Client: My target is the ascorbate-specific PTS system EIIA component from Bacillales: MSLEMLTEDKINVKEYVATWEEAIKVAAQPLLDQAYFNPSYVDAMIDSVYRHGPYIVIAPEIAIAHARPNGNVNKVGLSLLKLHRHIDFGEKSHYASLIFVFSAVDTHSHLDILQSLARILGDVTTVNRLMQSQNAAEIVSIIKGVEQR

My starting nanobody is: DVQLVESGGGLVQPGGSLRLSCAASGFTFGLSDMGWFRQAPGKEREFIGAITFLGLTAYYADSEQGRFTISRDNSKNTLYLQMNSLRPEDTAVYYCAKTAFFLLSIESEDEYDYWGQGTLVTVSS

Here is the predicted structure of the unmutated complex.
């Protein structure tokens, strides 16, 4: 149940994107294509960074883009863009090569997913393995190996 | 039930240091972004800073950067505020707070759904 929803079709691996806005859009695209949320949710995630700063960068190299649901989210979802070259979020200390997009339908439906993310992203060795991954299949394999311990 | 209990307040000399603690229970602490606020006598509550649920990134109000450090120990369900070089204008009741939802707008009181009762810090000779 945990991160099983992060399937290969929800993971993009790219060398580079031009801007952090593009990073969020690319990361969100698989969920948008599958109607997990409306385009306005993508806009809300980007607007959140403009209004509040890049607080979605939760650790070096790691961002979790999200917004409060406001009738624009249909399903709890998780997707990932992995970049070989990290992207800056407008401030020198806020950068990421692992950009997750997360959607929740309410304030409680996400707890198991966040617990699994905290476990994986709180382990430096696991994060380094994710950052060195070359494709979506490797990323899924790393995540499954950690969840099964 | 969600509970947040601040401690470590008291009387301290100007230039001194204090470490405040916030003991958390009744929710999954390691999944919540946490914030520190304060309210001086006769003033509105003001944002001091916040820390993400992984504990690796902290954000501070512009006025408080450099003197205060926020940390957390997820194994002890405890949030900390280290305050150095204290001044009389730092006299206030200090509150920890838990976000209602996974972090979006850490500076707005509206994003925090549970608050501690506060701990008084008095900076005076």
């Amino acid at each position: 149940m945990s991160l099983e929803m992060l399937t290969e079709d929800k993971i993009n691996v790219k060398e580079y994107v031009a801007t952090w806005e593009e990073a969020i859009k690319v990361a969100a695209q698989p969920l948008l294509d599958q109607a997990y949320f409306n385009p306005s949710y993508v806009d809300a995630m980007i607007d959140s960074v403009y209004r509040h700063g890049p607080y979605i960068v939760i650790a070096p190299e790691i961002a979790i883009a999200h917004a409060r649901p406001n009738g624009n989210v249909n399903k709890v979802g998780l997707s990932l863009l992995k970049l070989h070259r990290h992207i800056d979020f407008g401030e020198k200390s806020h950068y990421a090569s692992l950009i997750f997009v997360f959607s929740a339908v309410d304030t409680h439906s996400h707890l198991d997913i966040l617990q699994s993310l905290a476990r994986i992203l709180g382990d430096v060795t696991t994060v380094n393995r994710l950052m060195q991954s070359q494709n979506a299949a490797e990323i899924v394999s790393i995540i499954k190996g950690v969840e099964q311990r | 039930d969600v509970q947040l209990v601040e401690s470590g307040g008291g009387l301290v000399q100007p230039g001194g240091s204090l470490r405040l603690s916030c003991a958390a229970s009744g929710f999954t602490f390691g999944l919540s972004d946490m914030g520190w606020f304060r309210q001086a006598p006769g003033k509105e509550r003001e944002f001091i800073g916040a820390i993400t649920f992984l504990g690796l990134t902290a954000y501070y109000a512009d006025s408080e950067q450099g003197r205060f450090t926020i940390s957390r120990d997820n194994s002890k369900n405890t949030l900390y505020l280290q305050m150095n070089s204290l001044r009389p204008e730092d006299t206030a009741v200090y509150y920890c707070a838990k976000t209602a939802f996974f972090l979006l707008s850490i500076e707005s009181e509206d994003e925090y759904d549970y608050w501690g009762q506060g701990t008084l810090v008095t900076v005076s000779s």

How does it sit?

Consultant: Every structure and outcome here is computed, not measured. Numbering runs sequentially along each chain, without an antibody scheme.

In the nanobody's CDR2, Phe53 and Leu54 cover a hydrophobic patch formed by target Ile58, Ile64, Ala118 and Leu121, while Thr52, Thr57 and Tyr59 hydrogen-bond to the backbone of a target loop. CDR1's Leu31 rests on a target helix at Leu114 and Gln115. CDR3 spreads across target His52, Tyr55, His66, Arg68 and His110.

Client: Binder Leu104 touches target His66, Ala67 and Arg68, and Glu111 forms a salt bridge with that arginine. Should I expect L104D/E111D to boost binding?

Consultant: No, expect a decline from the start, which is our reference. No reliable pose emerges, so contacts cannot explain it.

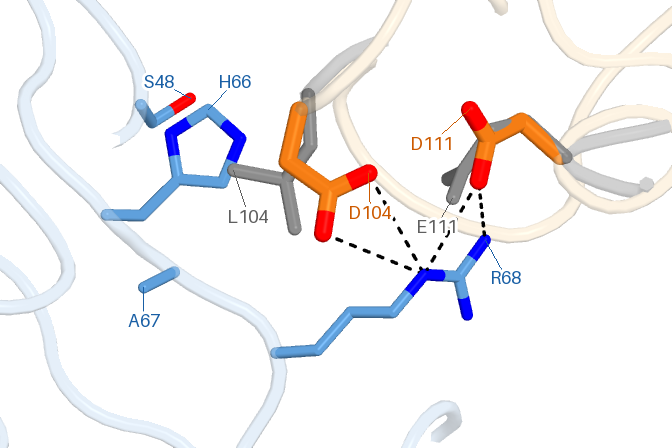
L104D/E111D beside target His66, Ala67 and Arg68, with old side chains gray, new ones orange and target residues blue. Each close-up shows one of several predicted models, with close polar atoms joined by dashes; the text follows the consensus of the predictions, so the two can differ.

Client: Binder Phe53 sits on the hydrophobic patch, Phe101 meets target His66, Arg68, Thr107 and His110, and Glu111 pairs with Arg68. True or false: F53M/F101D/E111Q is expected to cost some binding.

Consultant: True, a loss is predicted. The placement is too uncertain to blame any one mutation.

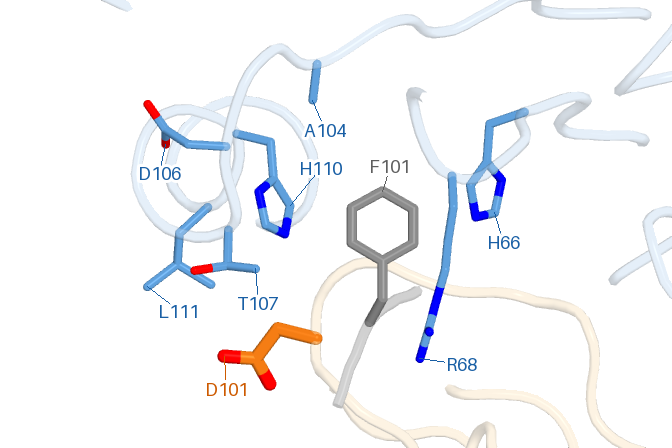
F101D near target His66, Arg68, Thr107 and His110.

Client: Binder Phe101 and Leu104 both touch target His66 and Arg68, and Ser105 hydrogen-bonds to His52. Is F101P/L104Y/S105R worth synthesizing, judging by predicted binding?

Consultant: No, it is predicted to bind more weakly. Again there is no dependable pose to interpret.

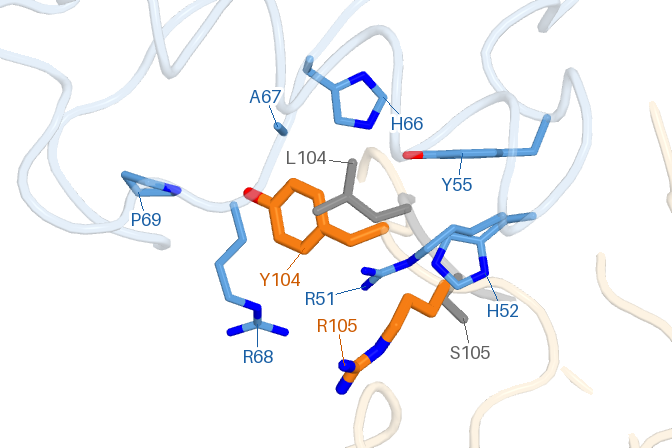
L104Y/S105R near target His52, Tyr55, His66 and Arg68.

Client: Binder Ser32 has no steady contact, while Phe101 lies against target His66, Arg68, Thr107 and His110. Should I expect S32Y/F101P to boost binding?

Consultant: Yes, a large boost is predicted, and this becomes the reference. Tyr32 reaches target Leu111, and Pro101 keeps only Thr107. Binder Phe102 shifts from target His66 and Leu114 toward Pro69 and Ala104. Added helix packing and a stiffer CDR3 may both help, but their effects cannot be separated.

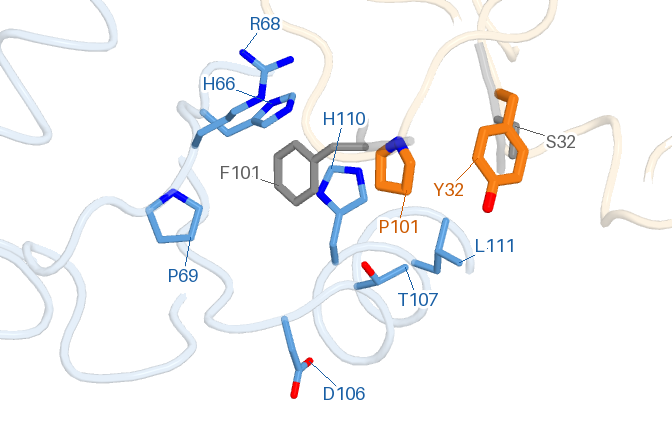
S32Y/F101P with target Arg68, Thr107, His110 and Leu111.

Client: Binder Thr52 bonds to the backbone of target Ile58, and binder Phe102 now lies among Arg68, Pro69, Ala104, Asp106, Thr107 and His110. True or false: T52F/F102T would weaken modelled binding.

Consultant: True, the predicted loss is large. Phe52 touches target Tyr55 and Ile58 without that bond, Thr102 only grazes His110, and binder Tyr59 loses its bonds to the target backbone. Losing both polar anchoring and packing probably accounts for it.

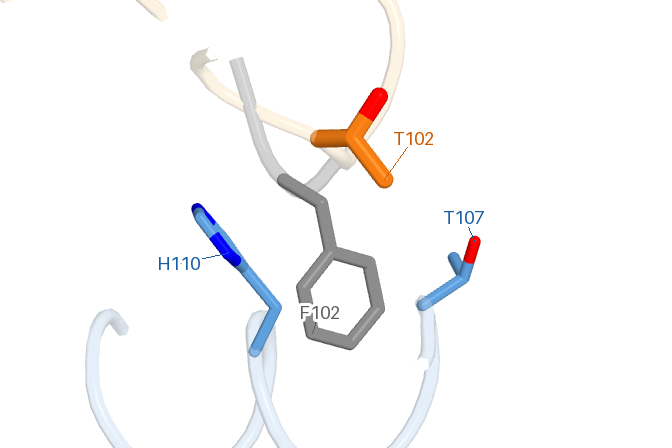
F102T near target Thr107 and His110, with the old binder overlaid on the new pose.

Client: Binder Thr52 holds target Ile58, while Tyr59 bonds to the backbone of Pro54 and Val57 and lies against Tyr55 and His94. Is T52I/Y59T worth making?

Consultant: No, it is expected to bind far worse. Ile52 meets target Tyr55, Ile56 and Ile58, Thr59 bonds to the His52 backbone, and binder Phe53 and Leu54 lose some packing. Isoleucine lacks a hydroxyl and threonine lacks tyrosine's reach, so CDR2 may slip.

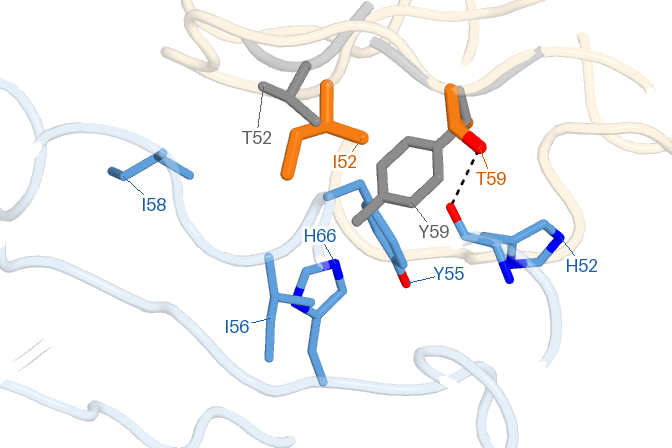
T52I/Y59T near target His52, Tyr55 and Ile58, with the old binder overlaid on the new pose.

Client: Binder Thr57 bonds to the backbone of target Ala59. Leu104 touches target Ala67 and Arg68, and its backbone bonds to Tyr55. Should I expect a boost from T57M/L104P?

Consultant: Yes, a boost is expected, making this the reference. Met57 lies along target Ile58, Ala59 and Pro60, Pro104 touches Ser48, and binder Glu107 gains a hydrogen bond to Tyr55. A longer nonpolar side chain plausibly suits that hydrophobic loop, though the proline may contribute.

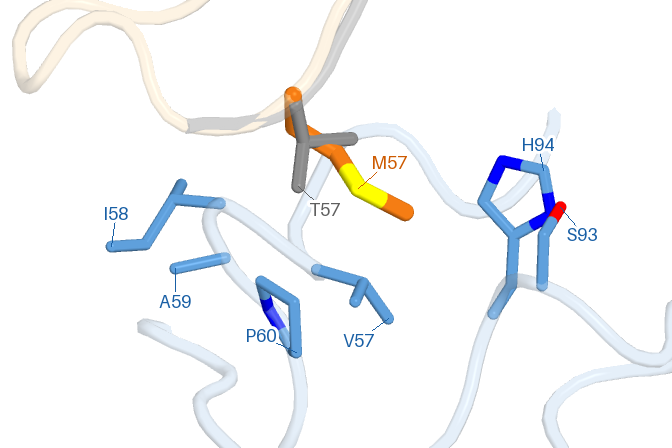
T57M beside target Val57, Ile58, Ala59 and Pro60.

Client: Binder Tyr59 still bonds to target Pro54 and Val57, and binder Phe102 lies between Arg68 and His110. True or false: Y59R/F102G is predicted to cost binding.

Consultant: True, binding is expected to fall. Arg59 keeps target Tyr55 and forms a salt bridge with Glu91, while Gly102 offers only a backbone bond to His110. These apparently cannot replace two aromatic side chains.

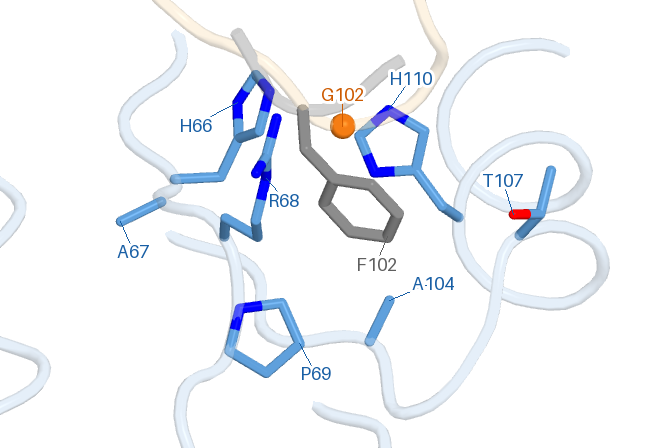
F102G among target Arg68, Pro69, Ala104 and His110.

Client: Binder Ser105 rests on target His52, and Ile106 on Tyr55. Is S105N/I106L worth synthesizing if I am after a predicted gain in binding?

Consultant: Probably not; predicted binding looks unchanged, so the reference stays. Asn105 adds a hydrogen bond to target His52 and Leu106 keeps Tyr55, but binder residues 102 and 104 lose some packing, perhaps cancelling any gain.

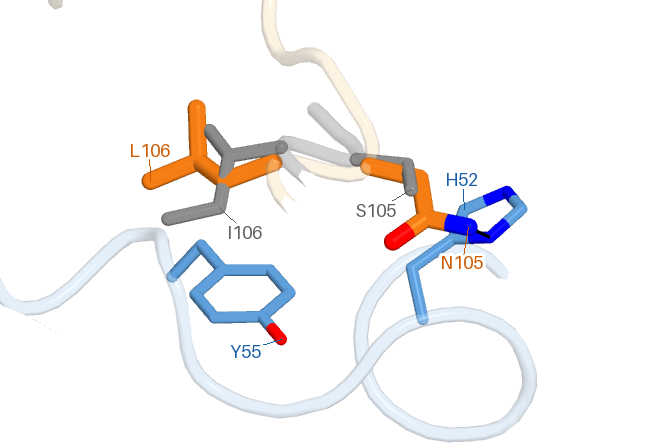
S105N/I106L beside target His52 and Tyr55.

Client: Binder Pro104 touches target Ser48, and Ser105 touches His52. Should I expect P104Y/S105N to boost binding?

Consultant: No, expect no real change. Both contacts persist, and Tyr104 also reaches target His66. Extra bulk here seems tolerated but unrewarded.

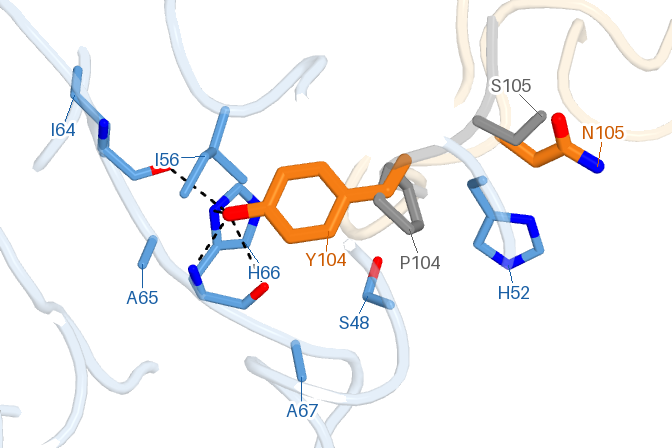
P104Y/S105N near target Ser48, His52 and His66.

Client: Binder Ser105 meets target His52, and Glu107 hydrogen-bonds to Tyr55. True or false: S105G/E107D is expected to cost binding.

Consultant: False; binding is predicted to hold about level. Gly105 only brushes the target, and Asp107 touches Tyr55 without the bond, suggesting that neither the serine nor that bond is essential.

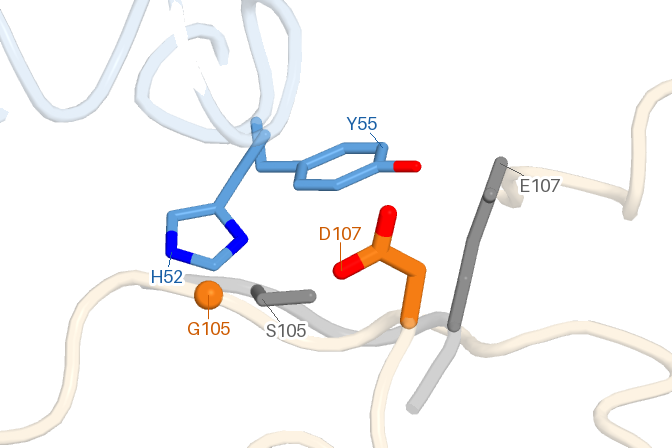
S105G/E107D beside target His52 and Tyr55.

Client: Binder Phe102 lies between target Arg68 and His110, Leu103 hardly reaches Arg68, and Pro104 touches Ser48. Is F102L/L103N/P104L worth making?

Consultant: Yes, likely worth it; predicted binding improves, and this becomes the reference. Leu102 nestles against the target's His66, Phe102, Ala104 and His110, and its backbone bonds to His66 and Arg68. Asn103's backbone also bonds to target His66, while Leu104, the starting residue again, covers His66, Ala67 and Arg68. Binder Tyr32 loosens from Leu111. Together, the mutations seem to seat CDR3 more closely along this target loop.

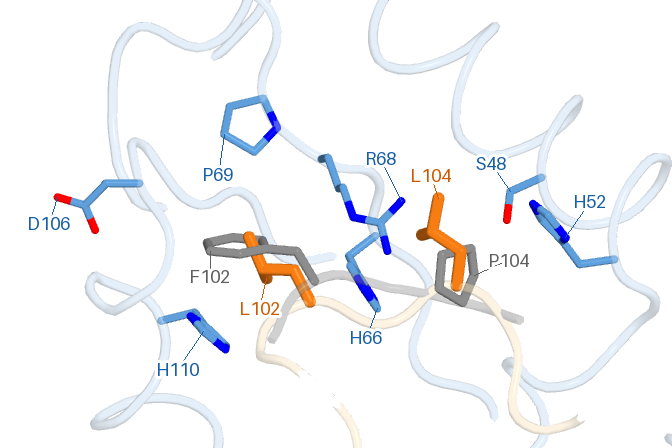
F102L/P104L around target Ser48, His66, Arg68 and His110.

Client: Binder Pro101 touches target Thr107, and binder Glu107 bonds to Tyr55. Should I expect a boost from P101G/E107Y?

Consultant: No, expect a steep decline. Both new residues make only glancing contact, and binder Leu102 loses its backbone bonds. Flexible glycine may let the loop drift, though the tyrosine could share the blame.

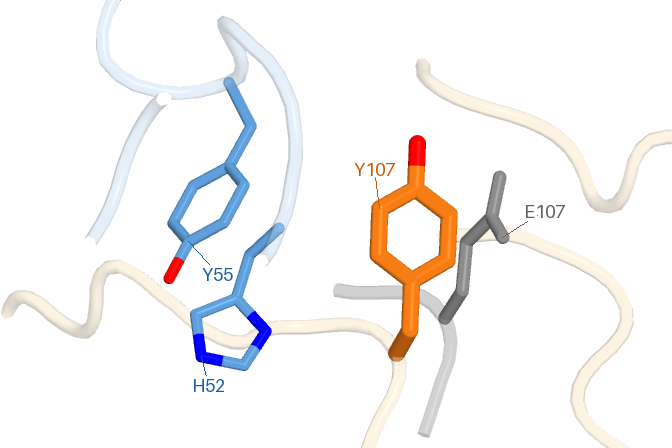
E107Y near target His52 and Tyr55.

Client: Binder Leu102 and Asn103 both bond to target His66 through their backbones, with the leucine tucked against target Phe102. True or false: L102Q/N103M would weaken modelled binding.

Consultant: True, a loss is predicted. Gln102 touches target His66 and His110 and bonds to the Asp106 backbone, while Met103 scarcely makes contact. The earlier backbone bonds vanish, perhaps because polar glutamine fits leucine's hydrophobic niche poorly.

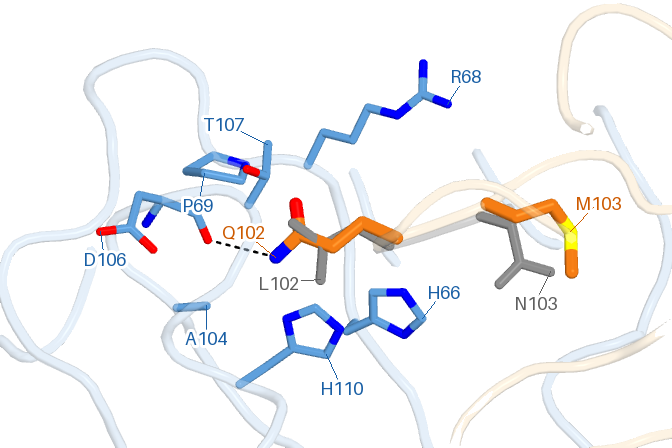
L102Q/N103M among target His66, Arg68, Asp106 and His110.

Client: Binder Asp33 has no steady partner, Met57 lines target Val57 through Pro60, and Glu107 bonds to Tyr55. Is D33F/M57N/E107R worth synthesizing?

Consultant: No, its predicted binding is much weaker. Phe33 reaches target Ile58, Asn57 bonds to the Val57 backbone but gives up Pro60, and Arg107 merely skims His52. Reduced nonpolar coverage or the removal of two negative charges could be responsible.

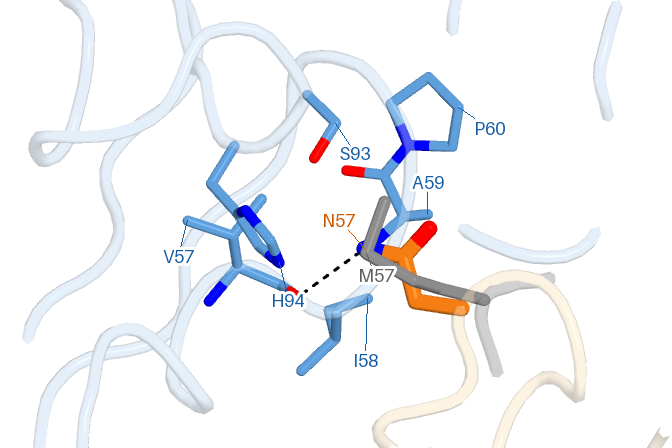
M57N beside target Val57, Ile58, Ala59 and Pro60.

Client: Binder Tyr59 touches target Tyr55 and His94 and bonds to Val57, while Leu102 fills its niche beside His66. Should I expect Y59I/L102Y to boost binding?

Consultant: No, expect a decline. Ile59 keeps only target Tyr55. Tyr102 lies against target Arg68, Pro69, Asp106 and His110, much as phenylalanine did, and bonds to the Asp106 backbone. Leaving the niche and losing the Val57 bond may both hurt.

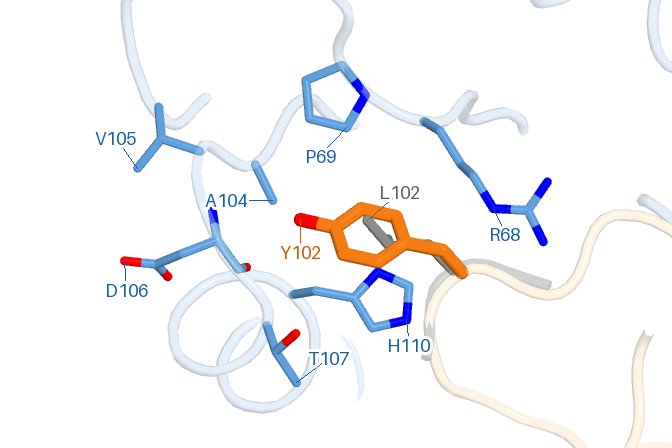
L102Y among target Arg68, Pro69, Asp106 and His110.

Client: Binder Tyr32 now just grazes target Leu111, Phe53 covers Ile58, Ile64 and Ala118, and Tyr59 bonds to Val57. True or false: Y32L/F53M/Y59H is predicted to cost binding.

Consultant: True, and the computed loss is large. Leu32 makes little contact, Met53 misses target Ile64, and His59 bonds to His94 instead of Val57. Binder Leu54 and Leu102 lose contacts too, so the original aromatics may help position the wider interface.

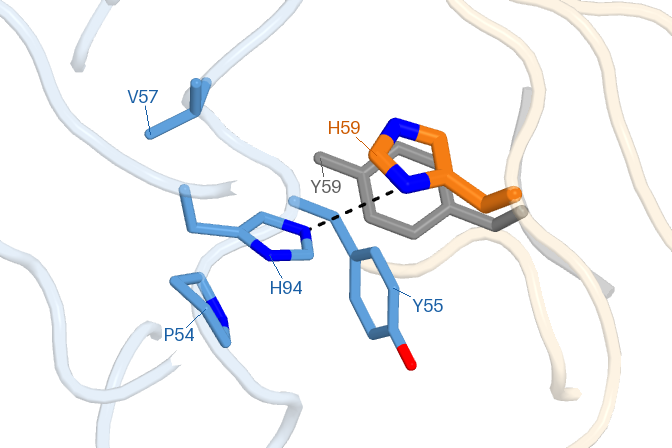
Y59H near target Pro54, Tyr55, Val57 and His94.

Client: Binder Met57 lines target Val57 through Pro60, Leu104 covers His66 through Arg68, and Ile106 touches Tyr55. Going by predicted binding, is M57L/L104S/I106L worth making?

Consultant: Probably not; modelled binding looks unchanged. Leu57 keeps all but target Pro60, Leu106 keeps Tyr55, and Ser104 touches only lightly. Leucine seems a fair substitute for methionine, and position 104 again looks permissive.

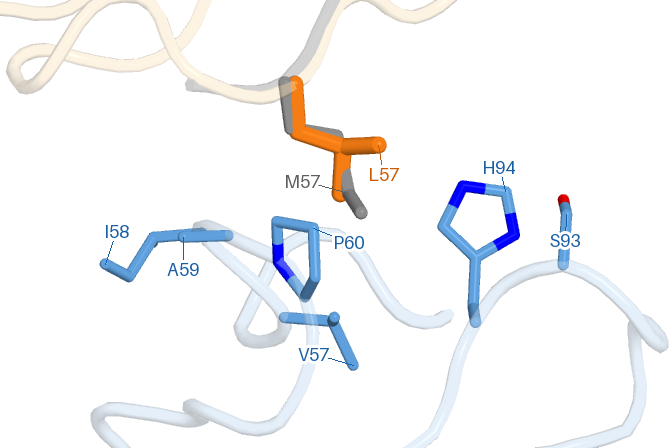
M57L beside target Val57, Ile58, Ala59 and Pro60.

Client: Which variant ranks best overall?

Consultant: The one carrying S32Y/T57M/F101P/F102L/L103N, which has a confidently modelled interface and is predicted to bind far better than the start: DVQLVESGGGLVQPGGSLRLSCAASGFTFGLYDMGWFRQAPGKEREFIGAITFLGLMAYYADSEQGRFTISRDNSKNTLYLQMNSLRPEDTAVYYCAKTAPLNLSIESEDEYDYWGQGTLVTVSS

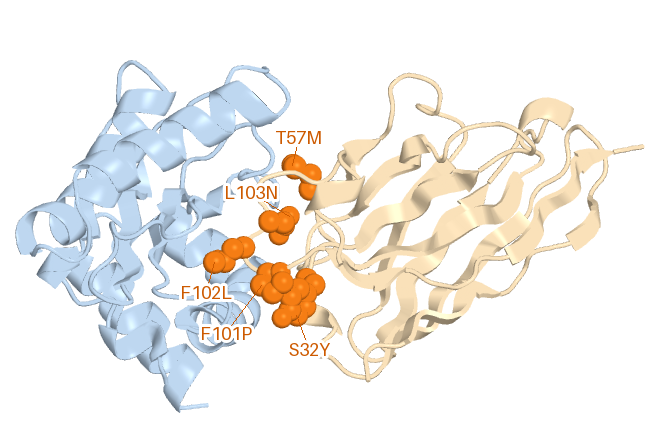
The final complex, with the target pale blue, the binder pale orange and side chains that differ from the start as orange spheres.

Client: So what does this target want from a binder?

Consultant: The predictions favor a CDR2 with Thr52 and Tyr59 bonding to the target backbone, Phe53 and Leu54 covering the hydrophobic patch, and methionine or leucine at 57. In CDR3 they favor Pro101, introduced with CDR1's Tyr32, followed by Leu102 and Asn103 lying along target His66. Binder Glu107 and Glu111 supply polar contacts to target Tyr55 and Arg68, while positions 104 to 106 accept several uncharged replacements.

They disfavor nonpolar replacements for binder Thr52, any tested replacement for Tyr59, glycine or aspartate at 101, small or polar residues at 102, and tyrosine or arginine at 107. Because every variant combines mutations, each single-position preference remains an inference.